# Designing a nanobody against a Paenibacillus phosphopantetheine-binding protein

The target, a phosphopantetheine-binding protein from Paenibacillus: MGNVEQIVLNSYRKVLEDSGRDTNVSLDVVIGRNTGLDSLGLVNLMVEIEEALDITLESVLIEIRQSIMLFELVPLVERALKESMS

The starting nanobody (both chains are numbered sequentially): QVQLVESGGGLVQAGDSLRLSCAASGLTSSPYAMGWFRQAPGREREFVASIRWDGTSSYGTDSVKGRFAISRDNAKNTMYLQMNSLKPEDTAVYYCAAVVRTSSGGAYSYWGQGTQVTVSS

A model of the two together, with the target as the first chain:
Amino acid sequence: MGNVEQIVLNSYRKVLEDSGRDTNVSLDVVIGRNTGLDSLGLVNLMVEIEEALDITLESVLIEIRQSIMLFELVPLVERALKESMS
Amino acid sequence: QVQLVESGGGLVQAGDSLRLSCAASGLTSSPYAMGWFRQAPGREREFVASIRWDGTSSYGTDSVKGRFAISRDNAKNTMYLQMNSLKPEDTAVYYCAAVVRTSSGGAYSYWGQGTQVTVSS
């Protein structure tokens, strides 16, 4: 599991913990209300990731909003991280 | 080129049923997952239902889970949403979506253009 993958998973667990949900999860989930990732949950997830990596996700925001499954965020976050290093 | 085409929308009365279809073309392999989302005017798009390649399904709310059933024909790359006991609050444009995983661990998402469902009281 890569560093970004683990950060996205840990950030998701934090969002679930803060909303009182079970944190025994993987990235193989649909982004939606039933997985804690309604509109607010997804914003909170992005904030957690941005804080963990000290980056902004603005350049991939549209693609994140169009994602269906949570694992799709990993390559998007990787791209945003690479952009911040240049 | 990948295309997702929704069909089966329309105007119905509260309590009626509708069956939506989503046909995918231009794919070189079966999607990892397909799903339905909906958006009513002035509201954010919301997840309705999804189904994975192995038939595992998920639903956005308990109300949808009790009334809607998602299914998939992998041979035809077609997904269906059976909507029973429709309510005016189900009125929305319904979008089909698909996720394809790559051998390198990445993924691509595809979206249809949507089909209108209108439920009058």

All structures and binding outcomes here are computed predictions, not assay results.

## 1. S58F+R101N

Predicted affinity falls sharply with S58F+R101N relative to the starting design, our first reference. In the binder, CDR2's Ser58 hydrogen-bonds to target Asn34, and CDR3's Arg101 lies against target Phe71. Phenylalanine lacks the hydroxyl and asparagine has less reach, so either could explain why no reliable pose emerges.

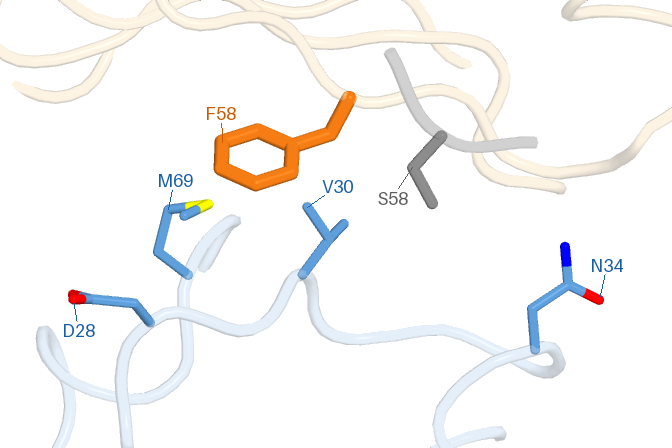
S58F, with the old side chain in gray, the new in orange, and target Asp28, Val30, Asn34 and Met69 in blue. Throughout, dashed lines are the polar contacts of just the one model drawn; the text counts only contacts that most of the models share.

## 2. S50G+S109I

S50G+S109I is predicted to diminish binding. The binder's Ser50, in CDR2, only grazes target Val30, but its CDR3 Ser109 rests against target Ile68 and hydrogen-bonds to Glu72. Isoleucine cannot make that bond, a possible cause, though the variant's placement is uncertain.

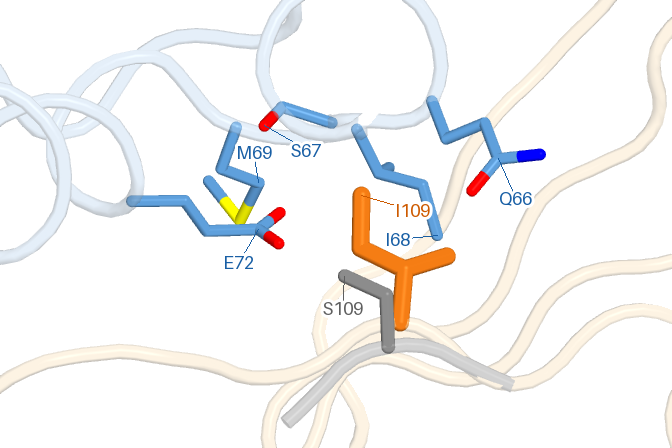
S109I, overlaid on the reference pose near target Gln66, Ile68 and Glu72.

## 3. R52E+Y59F

The R52E+Y59F variant is less likely to bind, by the model. In CDR2, binder Arg52 forms a salt bridge and a hydrogen bond with target Asp28, while binder Tyr59 bonds to Asn34 through its backbone. There is no dependable new pose, but glutamate would probably repel Asp28.

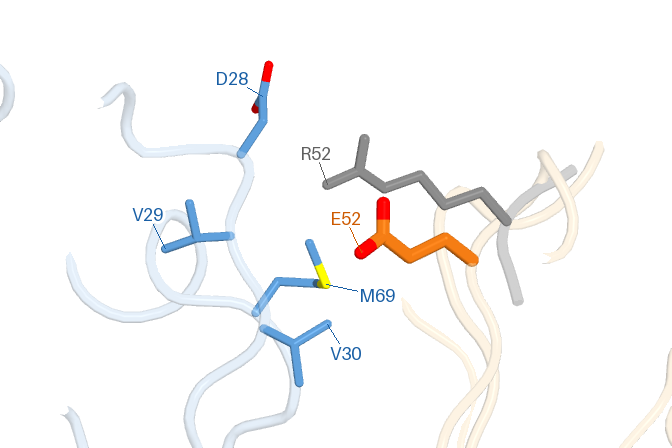
R52E beside target Asp28, Val29, Val30 and Met69.

## 4. R52D+S109L

R52D+S109L is predicted to destabilize the complex severely. Aspartate again puts negative charge opposite target Asp28, and leucine removes the hydroxyl that bonds to target Glu72. Both losses may matter, and the model finds no convincing arrangement.

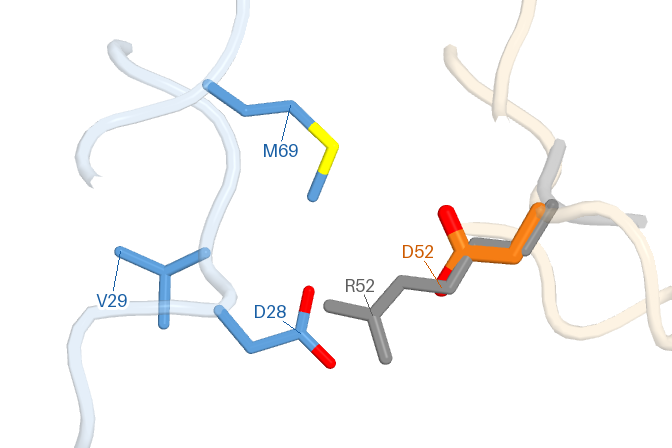
R52D, superimposed on the reference pose near target Asp28, Val29 and Met69.

## 5. A33L+S109L

With A33L+S109L, predicted affinity falls steeply. The binder's Ala33, in CDR1, just brushes target Met69. Leucine might suit that greasy neighbor or crowd it, but with the pose unresolved and Ser109 also replaced, its effect is unknown.

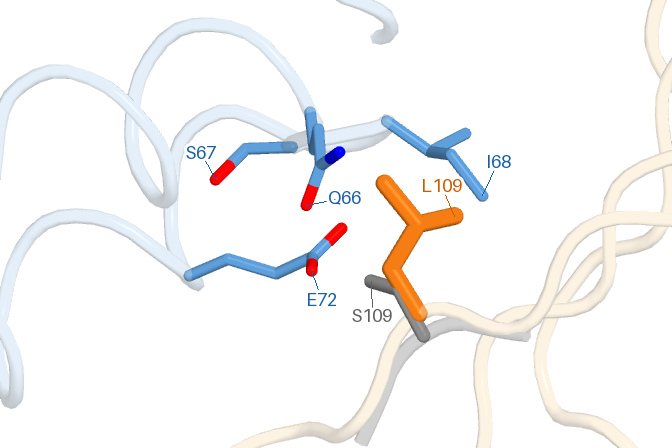
S109L, placed on the reference pose beside target Gln66, Ile68 and Glu72.

## 6. Y32W+S50R

Y32W+S50R makes binding much less likely, by the model. The binder's CDR1 Tyr32 hydrogen-bonds to target Asp28 and leans on Phe71. Tryptophan stays aromatic but loses the hydroxyl, while arginine brings charge near the target's nonpolar Val30. Either may account for the lack of a settled pose.

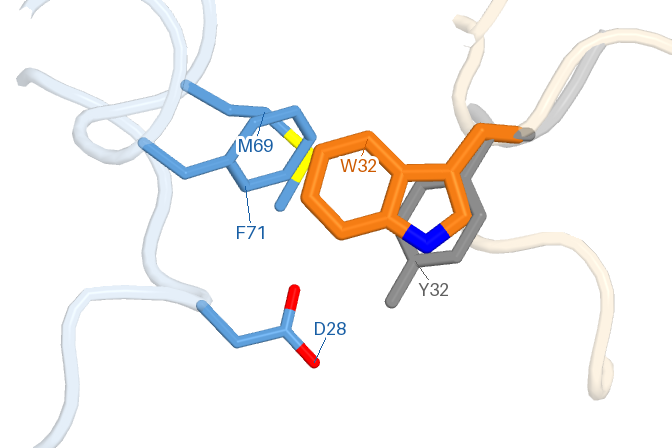
Y32W, overlaid on the reference pose with target Asp28, Met69 and Phe71.

## 7. Y59L+Y110R

Y59L+Y110R is predicted to diminish binding greatly, and the binder cannot be placed reliably. Its Tyr59 meets target Asn34 through backbone atoms that leucine also has, and its CDR3 Tyr110 only skims target Ile68. These contacts do not explain the loss.

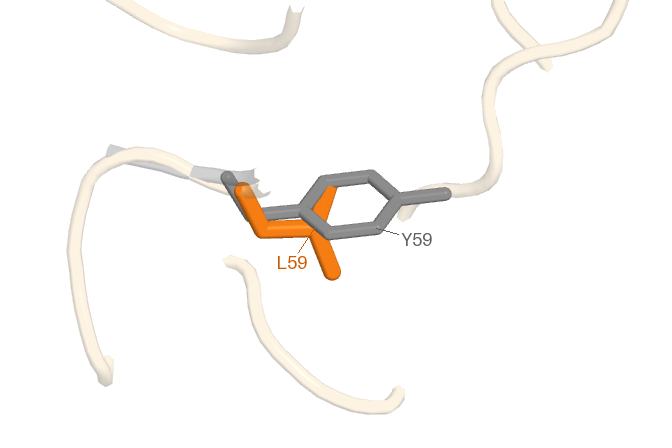
Y59L on the reference pose, with no target residue close enough to draw.

## 8. S50Y+S109K

Predicted affinity holds about steady with S50Y+S109K. Binder Tyr50 now presses against target Val30, and Lys109 lies along target Ser67 and Ile68, forming a salt bridge with Glu72. Binder Ala107 also reaches Glu72.

Meanwhile, binder Arg45 loses its hydrogen bond to the target's Arg65 backbone, Ala97 leaves target Ile68, and Val99 leaves target Phe71. Gains and losses seem to cancel, and the starting design remains the reference.

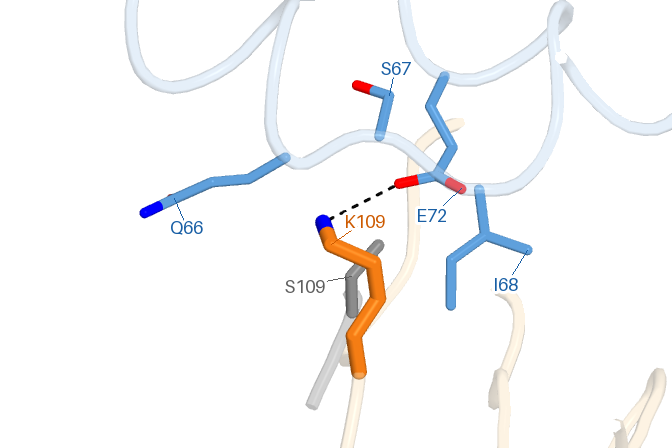
S109K among target Gln66, Ser67, Ile68 and Glu72.

## 9. Y32H+V99A

Y32H+V99A is predicted to destabilize the complex strongly. The binder's CDR3 Val99 nestles among target Ile68, Met69, Phe71 and Glu72. Alanine would fill less of this largely hydrophobic patch, and histidine may not reach target Asp28 as tyrosine does. No trustworthy pose is available to check either idea.

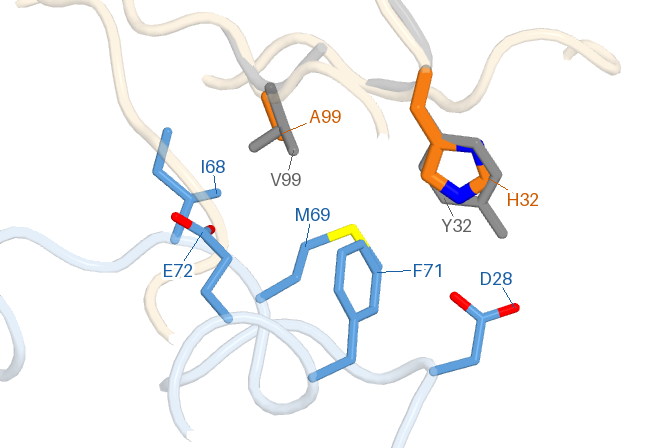
V99A and Y32H, overlaid on the reference pose near target Asp28, Ile68, Met69, Phe71 and Glu72.

## 10. V99D+S109D

By the model, V99D+S109D is far less likely to bind. Both binder positions contact target Ile68 and Glu72 in the reference. Aspartates there would probably be costly to bury and be repelled by the glutamate, consistent with the absence of a clear pose.

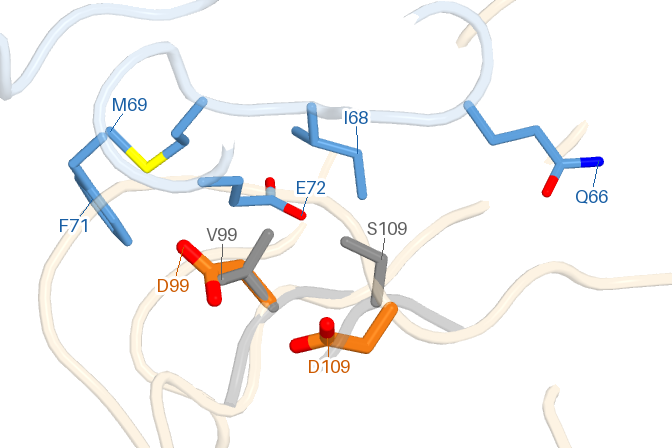
V99D and S109D, set on the reference pose beside target Ile68, Met69, Phe71 and Glu72.

## 11. R101F+S109G

R101F+S109G brings a large fall in predicted affinity. Phenylalanine could in principle stack on target Phe71 in place of the binder's arginine, but glycine has no side chain to offer target Glu72. The binding geometry is uncertain, and neither substitution can be singled out.

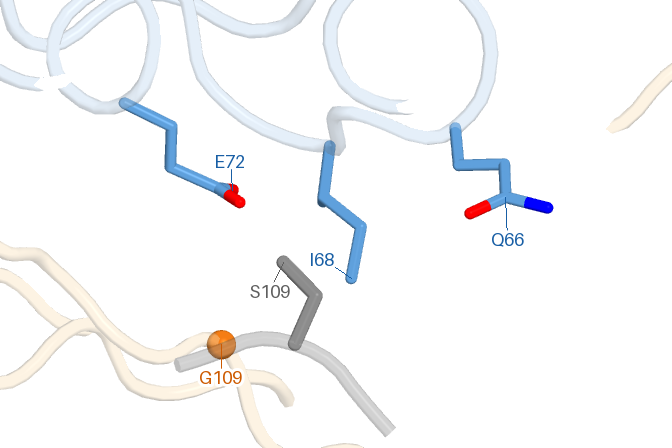
S109G near target Gln66, Ile68 and Glu72.

## 12. V99P+S109N

V99P+S109N is predicted to diminish binding substantially, leaving no well-defined pose. Proline could distort CDR3 where binder Val99 meets the target's hydrophobic patch. Asparagine can donate a hydrogen bond, but may not align with target Glu72 as serine does.

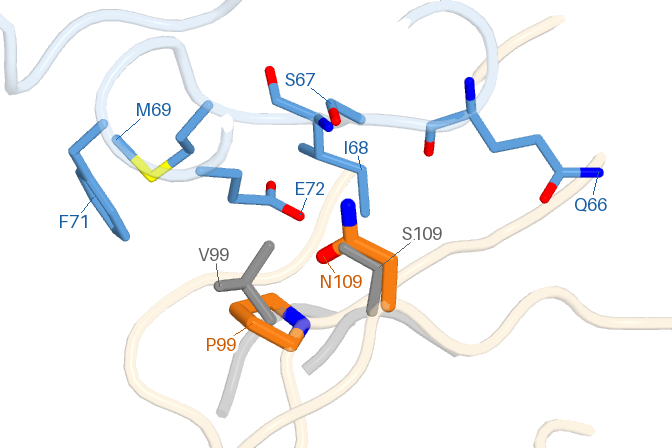
V99P and S109N, superimposed on the reference pose near target Ile68, Met69, Phe71 and Glu72.

## 13. A33V+S57A

Predicted affinity rises sharply with A33V+S57A, which becomes the reference. Binder Val33 sits firmly against target Met69, which alanine only brushed, while CDR2 position 57 has no lasting target contact before or after. Binder Gly60 gains a backbone-to-backbone hydrogen bond with target Asn34, although Val99 loses touch with target Phe71 and Glu72.

Closer hydrophobic packing on Met69 is a plausible explanation, but the two substitutions are not tested separately.

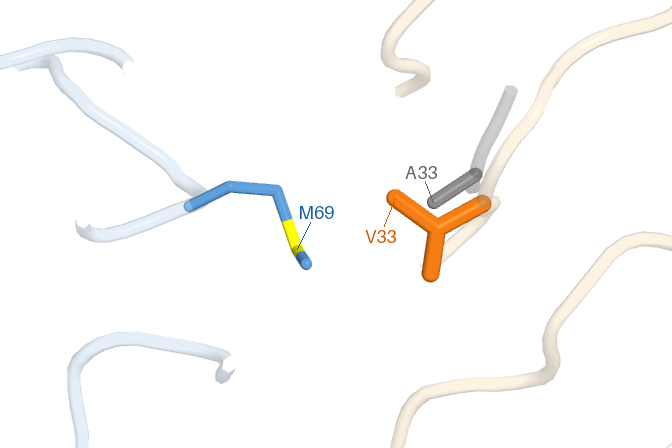
A33V beside target Met69.

## 14. A98D+A107S

A98D+A107S leaves predicted affinity essentially unchanged and is not kept. Both sit in CDR3, at the margin of the interface. Binder Asp98 grazes target Ile68 as alanine did, and Ser107 lightly touches target Glu72 as well as Phe71. Such faint contacts may explain why polar groups are tolerated.

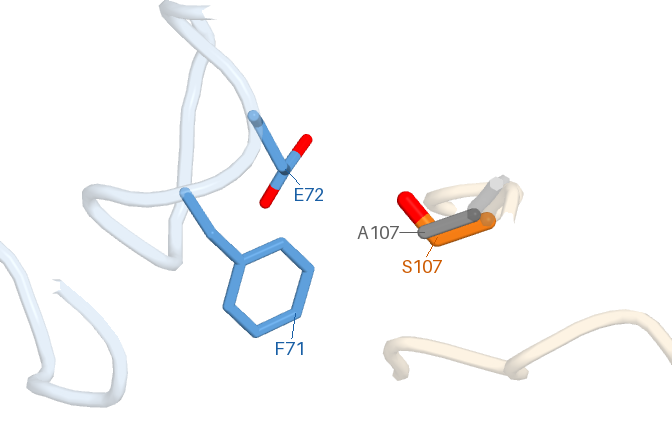
A107S near target Phe71 and Glu72.

## 15. V33A+S109D

V33A+S109D is predicted to destabilize the complex markedly, and no credible pose is found. Returning to alanine gives up the binder's packing against target Met69, while aspartate replaces a hydrogen-bond donor to target Glu72 with a like charge. Both probably contribute.

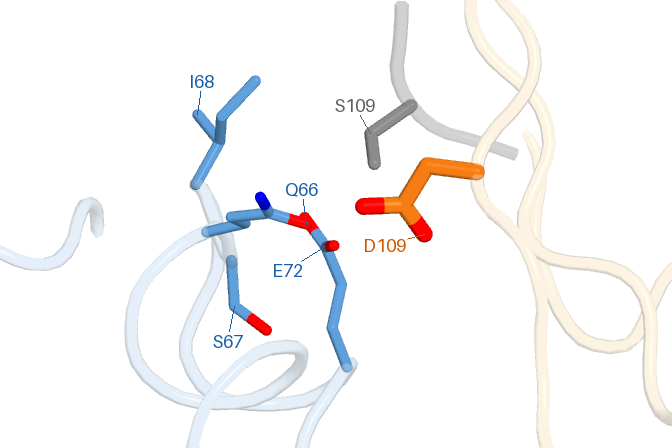
S109D beside target Gln66, Ser67, Ile68 and Glu72.

## 16. Y59R+R101K

The Y59R+R101K variant is much less likely to bind, by the model, and its placement is unclear. Lysine keeps the charge of binder Arg101 but lacks its flat guanidinium group, which may suit target Phe71. Binder Tyr59 bonds to target Asn34 only through its backbone, so any cost there may be indirect.

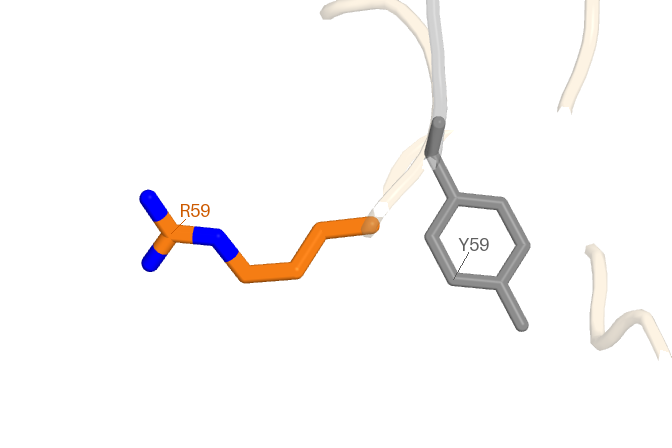
Y59R, overlaid on the reference pose, with no target residue near enough to show.

## 17. Y59F+A107S

Y59F+A107S is predicted to boost binding and is carried forward as the reference. Binder Phe59 keeps the backbone bond to target Asn34, Ser107 brushes target Phe71 and Glu72, and binder Val99 regains contact with Phe71. That recovered packing may help, though neither substitution can be credited alone. The tolerance of Phe59 here also points to R52E as the likelier problem in variant 3.

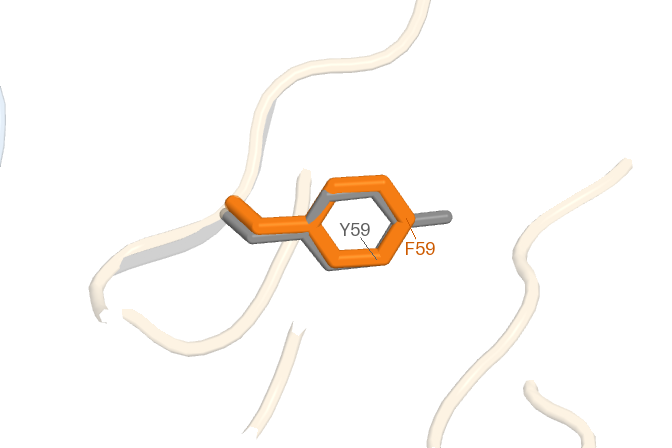
Y59F, with no target residue within drawing distance.

## 18. R52Y+F59Y

With R52Y+F59Y, predicted affinity falls a long way. The binder shifts, and neither tyrosine keeps a steady target contact. The salt bridge to target Asp28 disappears, as do the bonds from binder residues 58, 59 and 60 to target Asn34. Since Tyr59 is compatible with the original pose in earlier references, losing Arg52 is the likelier cause.

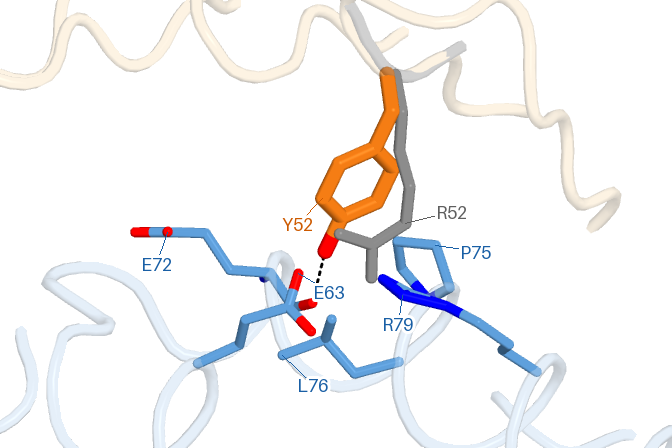
R52Y, with the reference binder laid onto the new pose near target Glu63, Glu72, Pro75, Leu76 and Arg79.

## The final design

The best design is variant 17, carrying A33V+S57A+Y59F+A107S. Its interface is modelled with confidence, and it is far more likely to bind than the starting nanobody, by the model.

Final sequence: QVQLVESGGGLVQAGDSLRLSCAASGLTSSPYVMGWFRQAPGREREFVASIRWDGTASFGTDSVKGRFAISRDNAKNTMYLQMNSLKPEDTAVYYCAAVVRTSSGGSYSYWGQGTQVTVSS

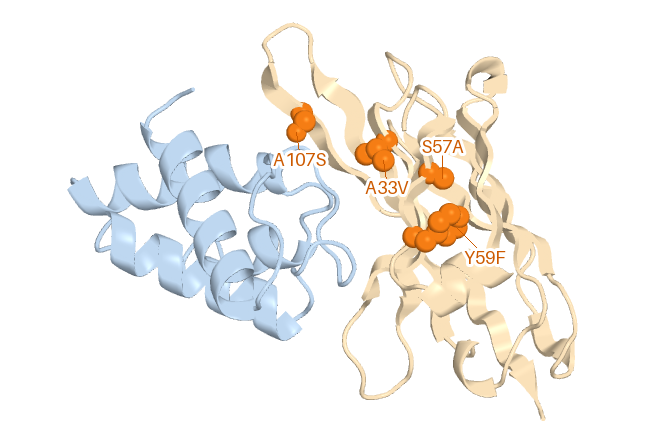
The final complex, with the target in pale blue, the binder in pale orange, and side chains that differ from the start as orange spheres.

## What this target wants

Because every variant pairs two substitutions, preferences at single positions are inferences. The predictions favor hydrophobic cover for the target's Ile68, Met69 and Phe71. The binder supplies it with valines at 33 and 99, supported by Ala97 and framework Phe37 and Trp111 against Ile68, and by Tyr32 and Arg101 against Phe71.

The acidic residues nearby favor hydrogen-bond donors or positive charge. Target Asp28 pairs with binder Arg52 and Tyr32, and target Glu72 with binder Ser109. Lysine at 109 is tolerated, at least alongside Tyr50.

The target loop from Val30 to Asn34 rests against binder Phe47, with Asn34 held by Ser58 and the backbone of residues 59 and 60. An aromatic side chain at 59 appears preferable. In the framework, binder Glu44 bonds to target Ser39, while Arg45 and Trp111 bond to the backbone of target Arg65 and Gln66.

The predictions argue against acidic residues at binder positions 52, 99 and 109, against stripping the polar group from 109, and against replacing Tyr32, Arg52, Val99 or Arg101, even with the similar residues tried here.